The target is septation protein SpoVG from an unclassified Candidatus Omnitrophota bacterium.

Target sequence: MLNFTVKRLYRFDGEGSLKAIADVAIGEEFLVKGFRVVEGKKGIFVSGPQQAGNDGKWYPTAYPLNDEIKKELEKVVMEAFGNGE

Starting antibody Fv, numbered sequentially along each chain: VH: QVQLVQSGGEVKKPGASVKVSCKASGYDDDYYSISWVRQAPGQGLEWMGWIRPGDGAIKYAQKVQGRVSMTIDTHTSTANMELRSLRSDDTAVYYCAKYYSITDESGRTWDKMVWGQGTTVTVSS VL: DVVMTQSPLSLPVTLGQPASISCRSSQSLLSSKGVTYLSWFQQRPGQSPRRLIYKVSNRDSGVPDRFSGSGSGTDFTLKISRVEAEDVGVYYCMQNLEFPYTFGGGTKVEIK

Computed backbone of the complex, before any changes:
């Protein structure tokens, strides 16, 4: 199973839906920066890193390819977010 | 250690504009916010606004809404605050302040705040 | 806007004695997540502000343990257990729960 480790998590206090940005190591060997912890209407969720396009829209740059890995990634990021409160 | 170095003091006439810059020196983290705070002579601190480059969020205090613009050039690590249509009551020392909160791999959270040295803006006829 | 009211406005203190500064907010500073967003700042003469305390009671790095913060809801206190000469300056509370962030009017601490 793919291993995820949050290397650092930047917290944003106060107003706004963006609650944190996390940098996640994959297999202890590859770092993906910019996973977002977002408060939506249905609760807090994890969104992958994004890059602004020339059209002003945001495009994902890294994301899980299946639900099992997606759930594990979300679990690891949400645990890191909750533990530092 | 990060230091914030602000542009030099300025003397302006009413109706003019001023641009105060705030540059980070030393190592810096990727995700932070910059607040601008001013202090009139002999007075307390007044928050003017806040900008966060990570998600592009900007908030201005209502008192300066419409006259202020805040930007950050992440390539040069420089924040700028422009205040337009200056009045004599805009005479103040203008500070930038950088804030971020980091949770490290061990689960320990660090809050950091760093202030610039201040930029005196004098508005007189 | 959240109004932050400090007392006293001026606080003459004797070296080595305790000092206490009060701050009251016009509304609760407790967030929905159970975190209270109240900070204390020190401004020594001729210097930039320096944060002392965040989230009511957490000392910033390098802040001496003679400084402590307490309080909840709308009522907050900064205490200096034994005042030293370097503690002269103006102290501000600030809320950062709601925009615009707002400061108290300041408390000037002087040595008698």
């Amino acid at each position: 199973m793919l291993n995820f480790t949050v290397k650092r998590l930047y917290r944003f206090d106060g107003e706004g839906s963006l609650k944190a940005i996390a940098d996640v190591a994959i297999g202890e060997e590859f770092l993906v920066k910019g996973f977002r912890v977002v408060e939506g209407k249905k609760g807090i969720f994890v969104s992958g890193p994004q890059q602004a396009g020339n059209d002003g829209k945001w495009y994902p740059t890294a994301y899980p390819l299946n639900d099992e890995i997606k759930k594990e990634l979300e679990k690891v990021v949400m645990e890191a977010f909750g533990n530092g409160e | 250690q990060v230091q914030l170095v602000q542009s030099g003091g300025e003397v302006k006439k009413p109706g003019a504009s001023v641009k105060v810059s705030c540059k980070a020196s030393g190592y810096d983290d990727d995700y932070y916010s910059i607040s601008w705070v001013r202090q009139a002579p002999g007075q307390g601190l007044e928050w003017m606004g806040w900008i966060r480059p990570g998600d592009g969020a900007i908030k201005y205090a209502q008192k300066v809404q419409g006259r202020v613009s805040m930007t950050i050039d992440t390539h040069t690590s420089t924040a700028n605050m422009e205040l337009r249509s200056l009045r004599s009551d805009d005479t103040a020392v203008y500070y930038c302040a950088k804030y971020y909160s980091i949770t490290d791999e061990s689960g320990r959270t660090w809050d950091k705040m760093v202030w610039g040295q201040g930029t005196t803006v004098t508005v007189s006829s | 806007d959240v109004v932050m009211t400090q007392s006293p406005l001026s606080l003459p203190v004797t070296l080595g004695q305790p000092a206490s500064i009060s701050c009251r907010s016009s509304q609760s500073l407790l967030s929905s997540k159970g975190v209270t967003y109240l900070s204390w700042f020190q401004q020594r003469p001729g210097q930039s502000p320096r944060r002392l305390i965040y989230k009511v009671s957490n000392r910033d790095s390098g802040v001496p343990d003679r400084f402590s913060g307490s309080g909840s809801g709308t009522d907050f206190t900064l205490k200096i257990s034994r005042v030293e000469a370097e503690d002269v300056g103006v102290y501000y509370c600030m809320q950062n729960l709601e925009f615009p962030y707002t400061f108290g009017g300041g408390t000037k601490v002087e040595i008698k």

All structures and binding outcomes here come from computation rather than measurement.

## Round 1: position 109

What heavy-chain Thr109Val does, basically, is reduce predicted binding. The threonine hydrogen bonds to the backbone of target Gly84. Valine is nearly the same shape and still rests against Gly84, but it has no hydroxyl, so the lost bond is the likely cost. Thr109 stays.

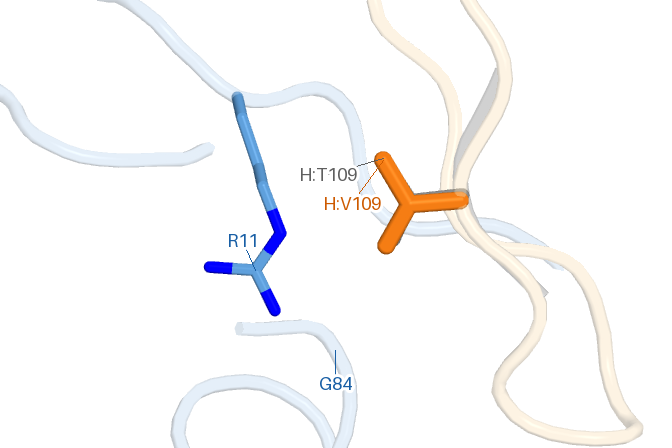
Heavy-chain Thr109Val near target Arg11 and Gly84, with the old side chain gray, the new one orange and target residues blue. The close-ups each come from a single predicted structure, whose polar contacts are dashed; only those that persist from model to model count as bonds in the text.

## Round 2: positions 30 and 111

The variant with heavy-chain Asp30Ser and Asp111Trp, set against the parent sequence, is predicted to be a far weaker binder. Asp30 only grazes target Tyr10, and Asp111 has no consistent contact, yet the variant cannot be placed reliably on the target. Those sparse contacts don't explain the drop, and neither substitution can be singled out. Both are discarded.

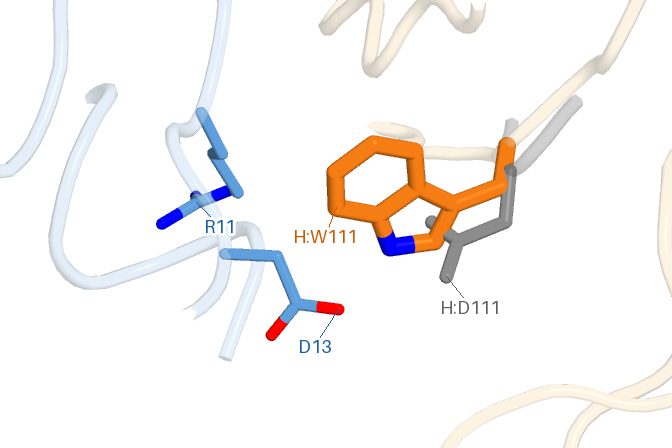
Heavy-chain Asp111Trp with target Arg11 and Asp13.

## Round 3: position 53

For the heavy-chain Pro53Thr variant, the modelled interface binds better. Pro53, in CDR-H2, makes no lasting contact, while threonine just brushes target Phe12. Elsewhere, heavy-chain Ile102 gains contact with target Arg8. The benefit may be indirect, with the loops settling differently once the rigid proline is gone. Thr53 joins the parent sequence.

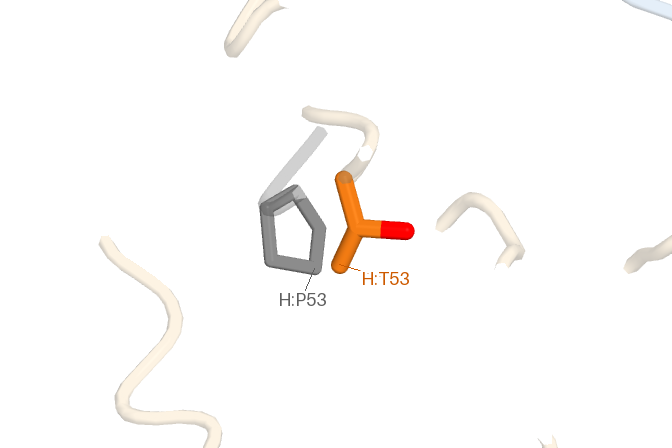
Heavy-chain Pro53Thr, with no target residue close enough to draw.

## Round 4: position 57

Under heavy-chain Ala57Ile, the predicted affinity moves upward. Alanine has no regular contact here, but the longer isoleucine reaches the target loop at Glu15 and Gly16, if only lightly. A like-charge encounter between heavy-chain Glu105 and target Glu28 also disappears. Either effect could contribute, and Ile57 is carried forward.

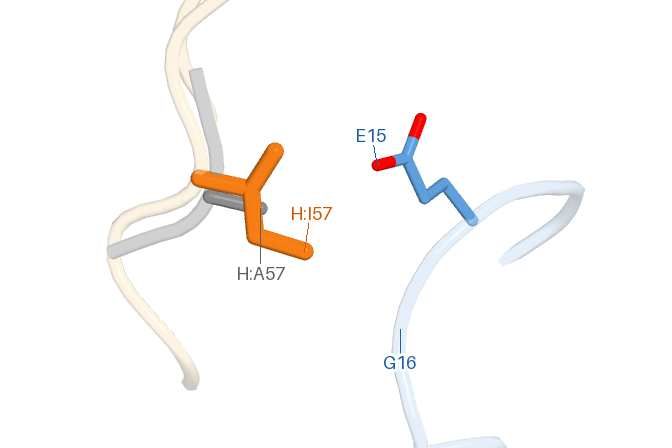
Heavy-chain Ala57Ile beside target Glu15 and Gly16.

## Round 5: positions 104 and 37

Bearing heavy-chain Asp104Glu and light-chain Tyr37His, the binder is expected to hold the target with about the same strength. Asp104 skims target Lys7, whereas the longer glutamate forms a salt bridge with target Arg8. Light-chain position 37 stays in faint contact with target Asp13. Heavy-chain Glu105 again approaches target Glu28, which might offset the new bridge. Neither substitution is kept.

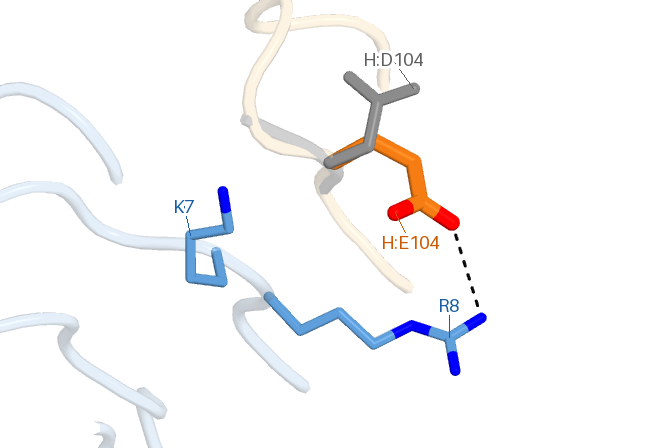
Heavy-chain Asp104Glu with target Lys7 and Arg8.

## Round 6: positions 29 and 101

Heavy-chain Asp29Met with Ser101Ile is computed to be strongly favorable for binding. Met29 gives up aspartate's salt bridge to target Arg8 and hydrogen bond to target Tyr10, but still lies against that ring. Ile101, in CDR-H3, keeps serine's backbone-to-backbone hydrogen bond with target Arg11 and adds packing against Arg11 and Asp13.

Meanwhile, heavy-chain Asp30 now hydrogen bonds to and leans on target Tyr10, and heavy-chain Ile57 settles against target Glu15. Better nonpolar packing plausibly outweighs the lost salt bridge, though the credit can't be divided between the substitutions. Both enter the parent sequence.

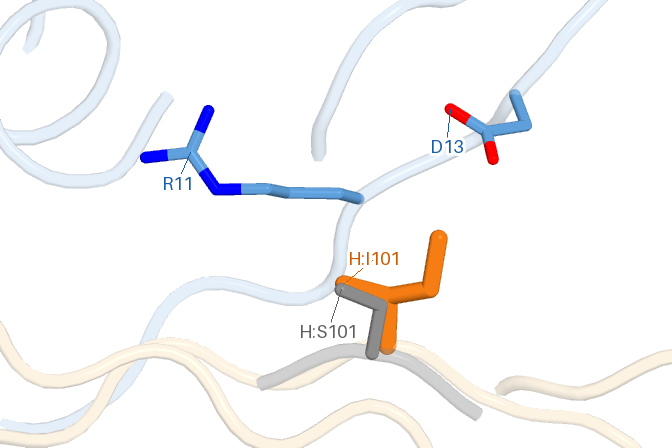
Heavy-chain Ser101Ile with target Arg11 and Asp13.

## Round 7: position 102

Heavy-chain Ile102Val leaves predicted binding essentially as it was. Isoleucine lies against target Arg8 and Tyr10, while valine, one carbon shorter, keeps only Tyr10. That suggests this side chain's contact with Arg8 is dispensable. With nothing gained, Ile102 remains.

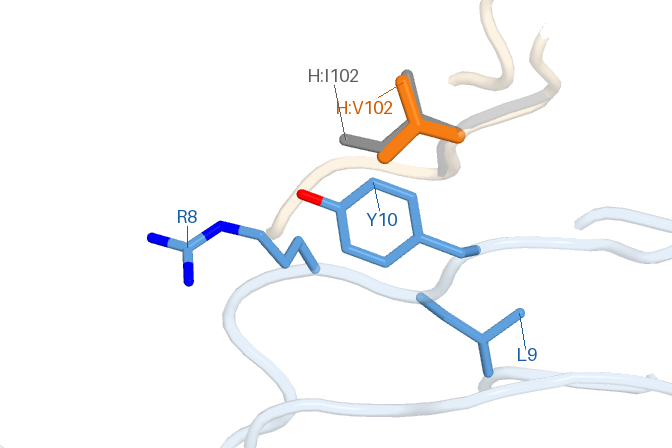
Heavy-chain Ile102Val alongside target Arg8, Leu9 and Tyr10.

## Round 8: positions 31 and 109

Compared with the parent sequence, the variant with heavy-chain Tyr31Trp and Thr109Asp is a weaker binder in the model. Trp31 covers the same target residues as tyrosine: Tyr10, Phe12 and Ile21. Asp109 trades the bond to target Gly84 for a salt bridge with Arg11, plus packing and a backbone hydrogen bond at Glu85. The backbone of heavy-chain Gly54 also bonds to target Arg36.

The added contacts don't account for a decline. Losing the Gly84 bond would fit round 1, but the bulkier ring could also be responsible. The pair is dropped.

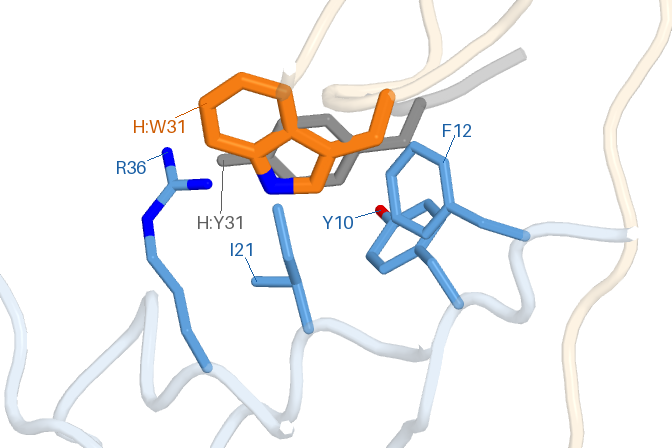
Heavy-chain Tyr31Trp among target Tyr10, Phe12, Ile21 and Arg36.

## Round 9: position 98

With light-chain Glu98Gln, the predicted interface binds much the same. Neither side chain at this CDR-L3 position engages the target consistently, so removing the charge presumably has little to act on. The parent sequence keeps Glu98.

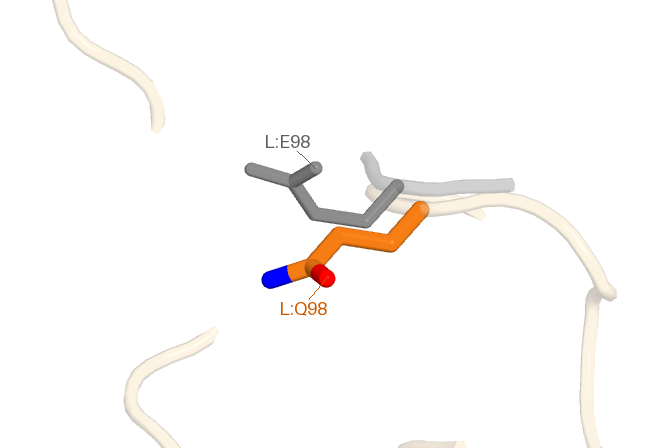
Light-chain Glu98Gln, with no target residue within drawing range.

## Round 10: position 103

Under heavy-chain Thr103Tyr, the computed affinity falls sharply. Thr103 pairs its backbone with target Leu9, as neighboring beta strands do, and also hydrogen bonds to target Arg11. The tyrosine variant has no dependable binding arrangement. A large ring probably doesn't fit where the backbones run this close, so Thr103 is retained.

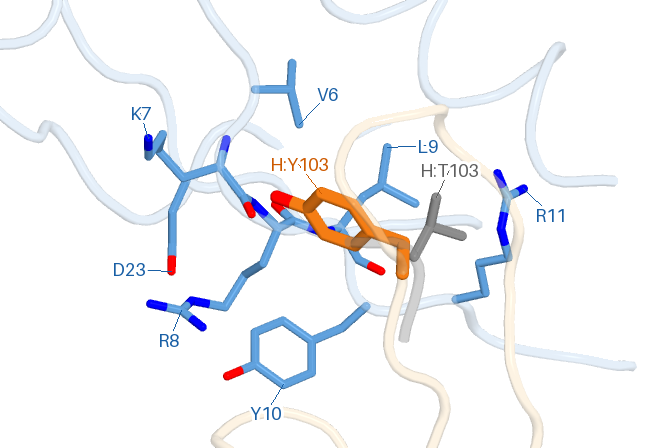
Heavy-chain Thr103Tyr, overlaid on the parent's pose, with target Val6 through Arg11 and Asp23.

## Round 11: positions 57 and 105

Carrying heavy-chain Ile57Ser and Glu105Tyr, the binder is predicted to bind less strongly. Ser57 loses isoleucine's contact with target Glu15. Tyr105 keeps the backbone bond and packing with target Lys7, but loses the salt bridge to it and the contact with Thr5. Relief from the nearby charge of target Glu28 apparently doesn't compensate. A short residue at 57 also fared worse in round 4, though either substitution could be costly here. Both are set aside.

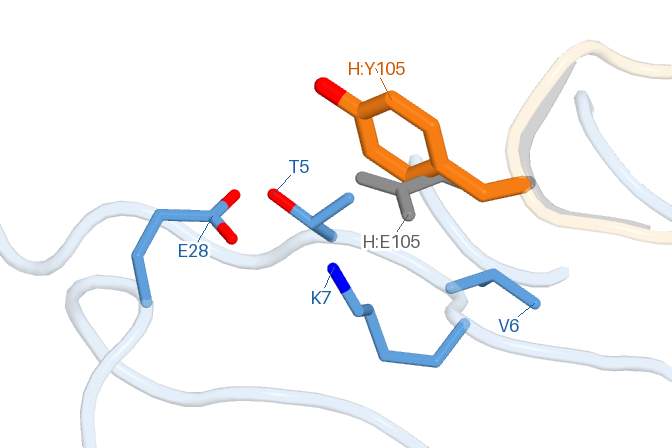
Heavy-chain Glu105Tyr with target Thr5, Val6, Lys7 and Glu28.

## Round 12: position 55, light chain

Light-chain Lys55His has no appreciable effect on predicted binding. Lysine forms a salt bridge with target Asp13, which the shorter, mostly neutral histidine loses. However, heavy-chain Asp111 also ceases to sit near Asp13, so a lost attraction and a lost repulsion may roughly cancel. Lys55 stays.

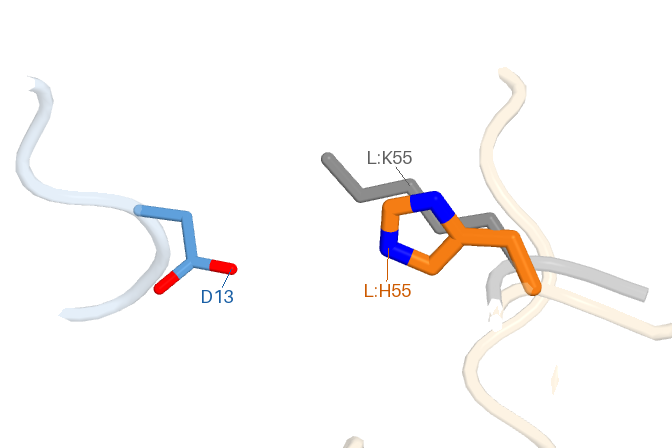
Light-chain Lys55His with target Asp13.

## Round 13: position 55, heavy chain

What heavy-chain Asp55Phe does is weaken modelled binding. Aspartate rests against target Leu18, and phenylalanine reaches both Leu18 and Ile21, a sensible hydrophobic match on its face. But heavy-chain Arg52 loses its hydrogen bonds to the backbone of target Asp13 and Glu15, and heavy-chain Ile57 loses Glu15. The ring seems to gain its contact at the expense of its CDR-H2 neighbors, so Asp55 remains.

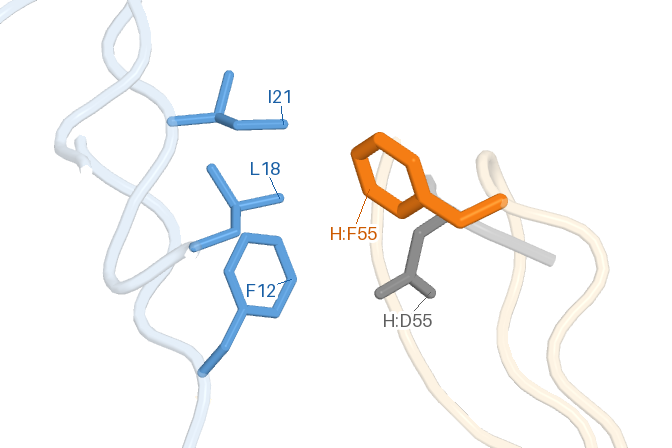
Heavy-chain Asp55Phe with target Phe12, Leu18 and Ile21, the old binder overlaid on the new pose.

## Round 14: position 52

The heavy-chain Arg52Leu variant is expected to be a much weaker binder than the parent sequence. Arginine lies against target Phe12 while bonding to the backbone of Asp13 and Glu15. With leucine, no trustworthy complex emerges. Its side chain cannot donate hydrogen bonds, and together with round 13 this suggests that those bonds anchor the target loop. Arg52 is kept.

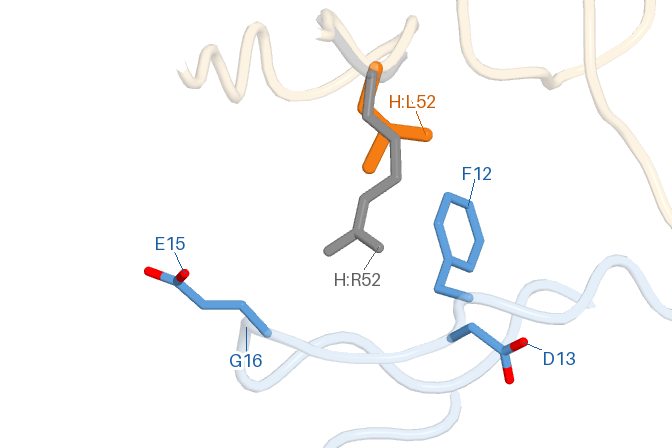
Heavy-chain Arg52Leu, overlaid on the parent's pose, with target Phe12, Asp13, Glu15 and Gly16.

## Round 15: position 31

For the heavy-chain Tyr31Asp variant, the interface is predicted to bind far worse. Tyrosine spans target Tyr10, Phe12 and Ile21, and with aspartate the binder's placement becomes uncertain. A short, charged side chain is likely a poor cover for this hydrophobic patch, which tryptophan could still span. Tyr31 stays.

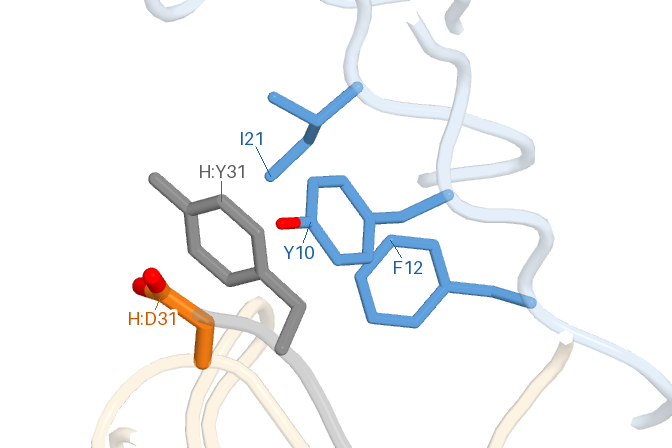
Heavy-chain Tyr31Asp, overlaid on the parent's pose, with target Tyr10, Phe12 and Ile21.

## What the predictions favor

The best design comes from round 6 and carries heavy-chain Asp29Met, Pro53Thr, Ala57Ile and Ser101Ile. Its interface is confidently modelled, and its predicted binding is far better than that of the starting antibody.

Final sequence: VH: QVQLVQSGGEVKKPGASVKVSCKASGYDMDYYSISWVRQAPGQGLEWMGWIRTGDGIIKYAQKVQGRVSMTIDTHTSTANMELRSLRSDDTAVYYCAKYYIITDESGRTWDKMVWGQGTTVTVSS VL: DVVMTQSPLSLPVTLGQPASISCRSSQSLLSSKGVTYLSWFQQRPGQSPRRLIYKVSNRDSGVPDRFSGSGSGTDFTLKISRVEAEDVGVYYCMQNLEFPYTFGGGTKVEIK

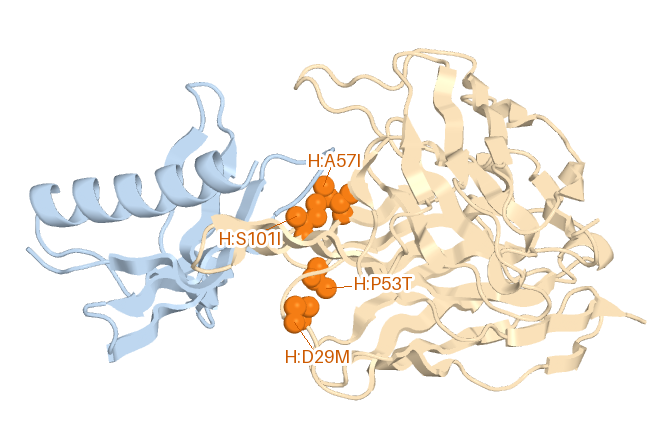
The final complex, with the target pale blue, the binder pale orange and side chains that differ from the start as orange spheres.

The predictions favor a binder whose CDR-H3 runs along the target's strand, pairing the backbone of heavy-chain 101, 103 and 105 with target Arg11, Leu9 and Lys7. Position 103 suits a compact threonine. Heavy-chain 31 needs an aromatic ring, preferably tyrosine, over target Tyr10, Phe12 and Ile21. Heavy-chain Arg52 and Thr109 supply hydrogen bonds to the target's backbone.

Around that core, the heavy chain does well with threonine at 53, isoleucine at 57, and the hydrophobic pair Met29 and Ile101. Heavy-chain 102 tolerates valine, and light-chain 55 and 98 tolerate losing their charges.

Avoid bulky rings at heavy-chain 55 and 103, aspartate at 31, and nonpolar replacements at 52 and 109. Extra salt bridges are no guarantee of better predicted binding, so preserve the backbone bonds first and add packing around them.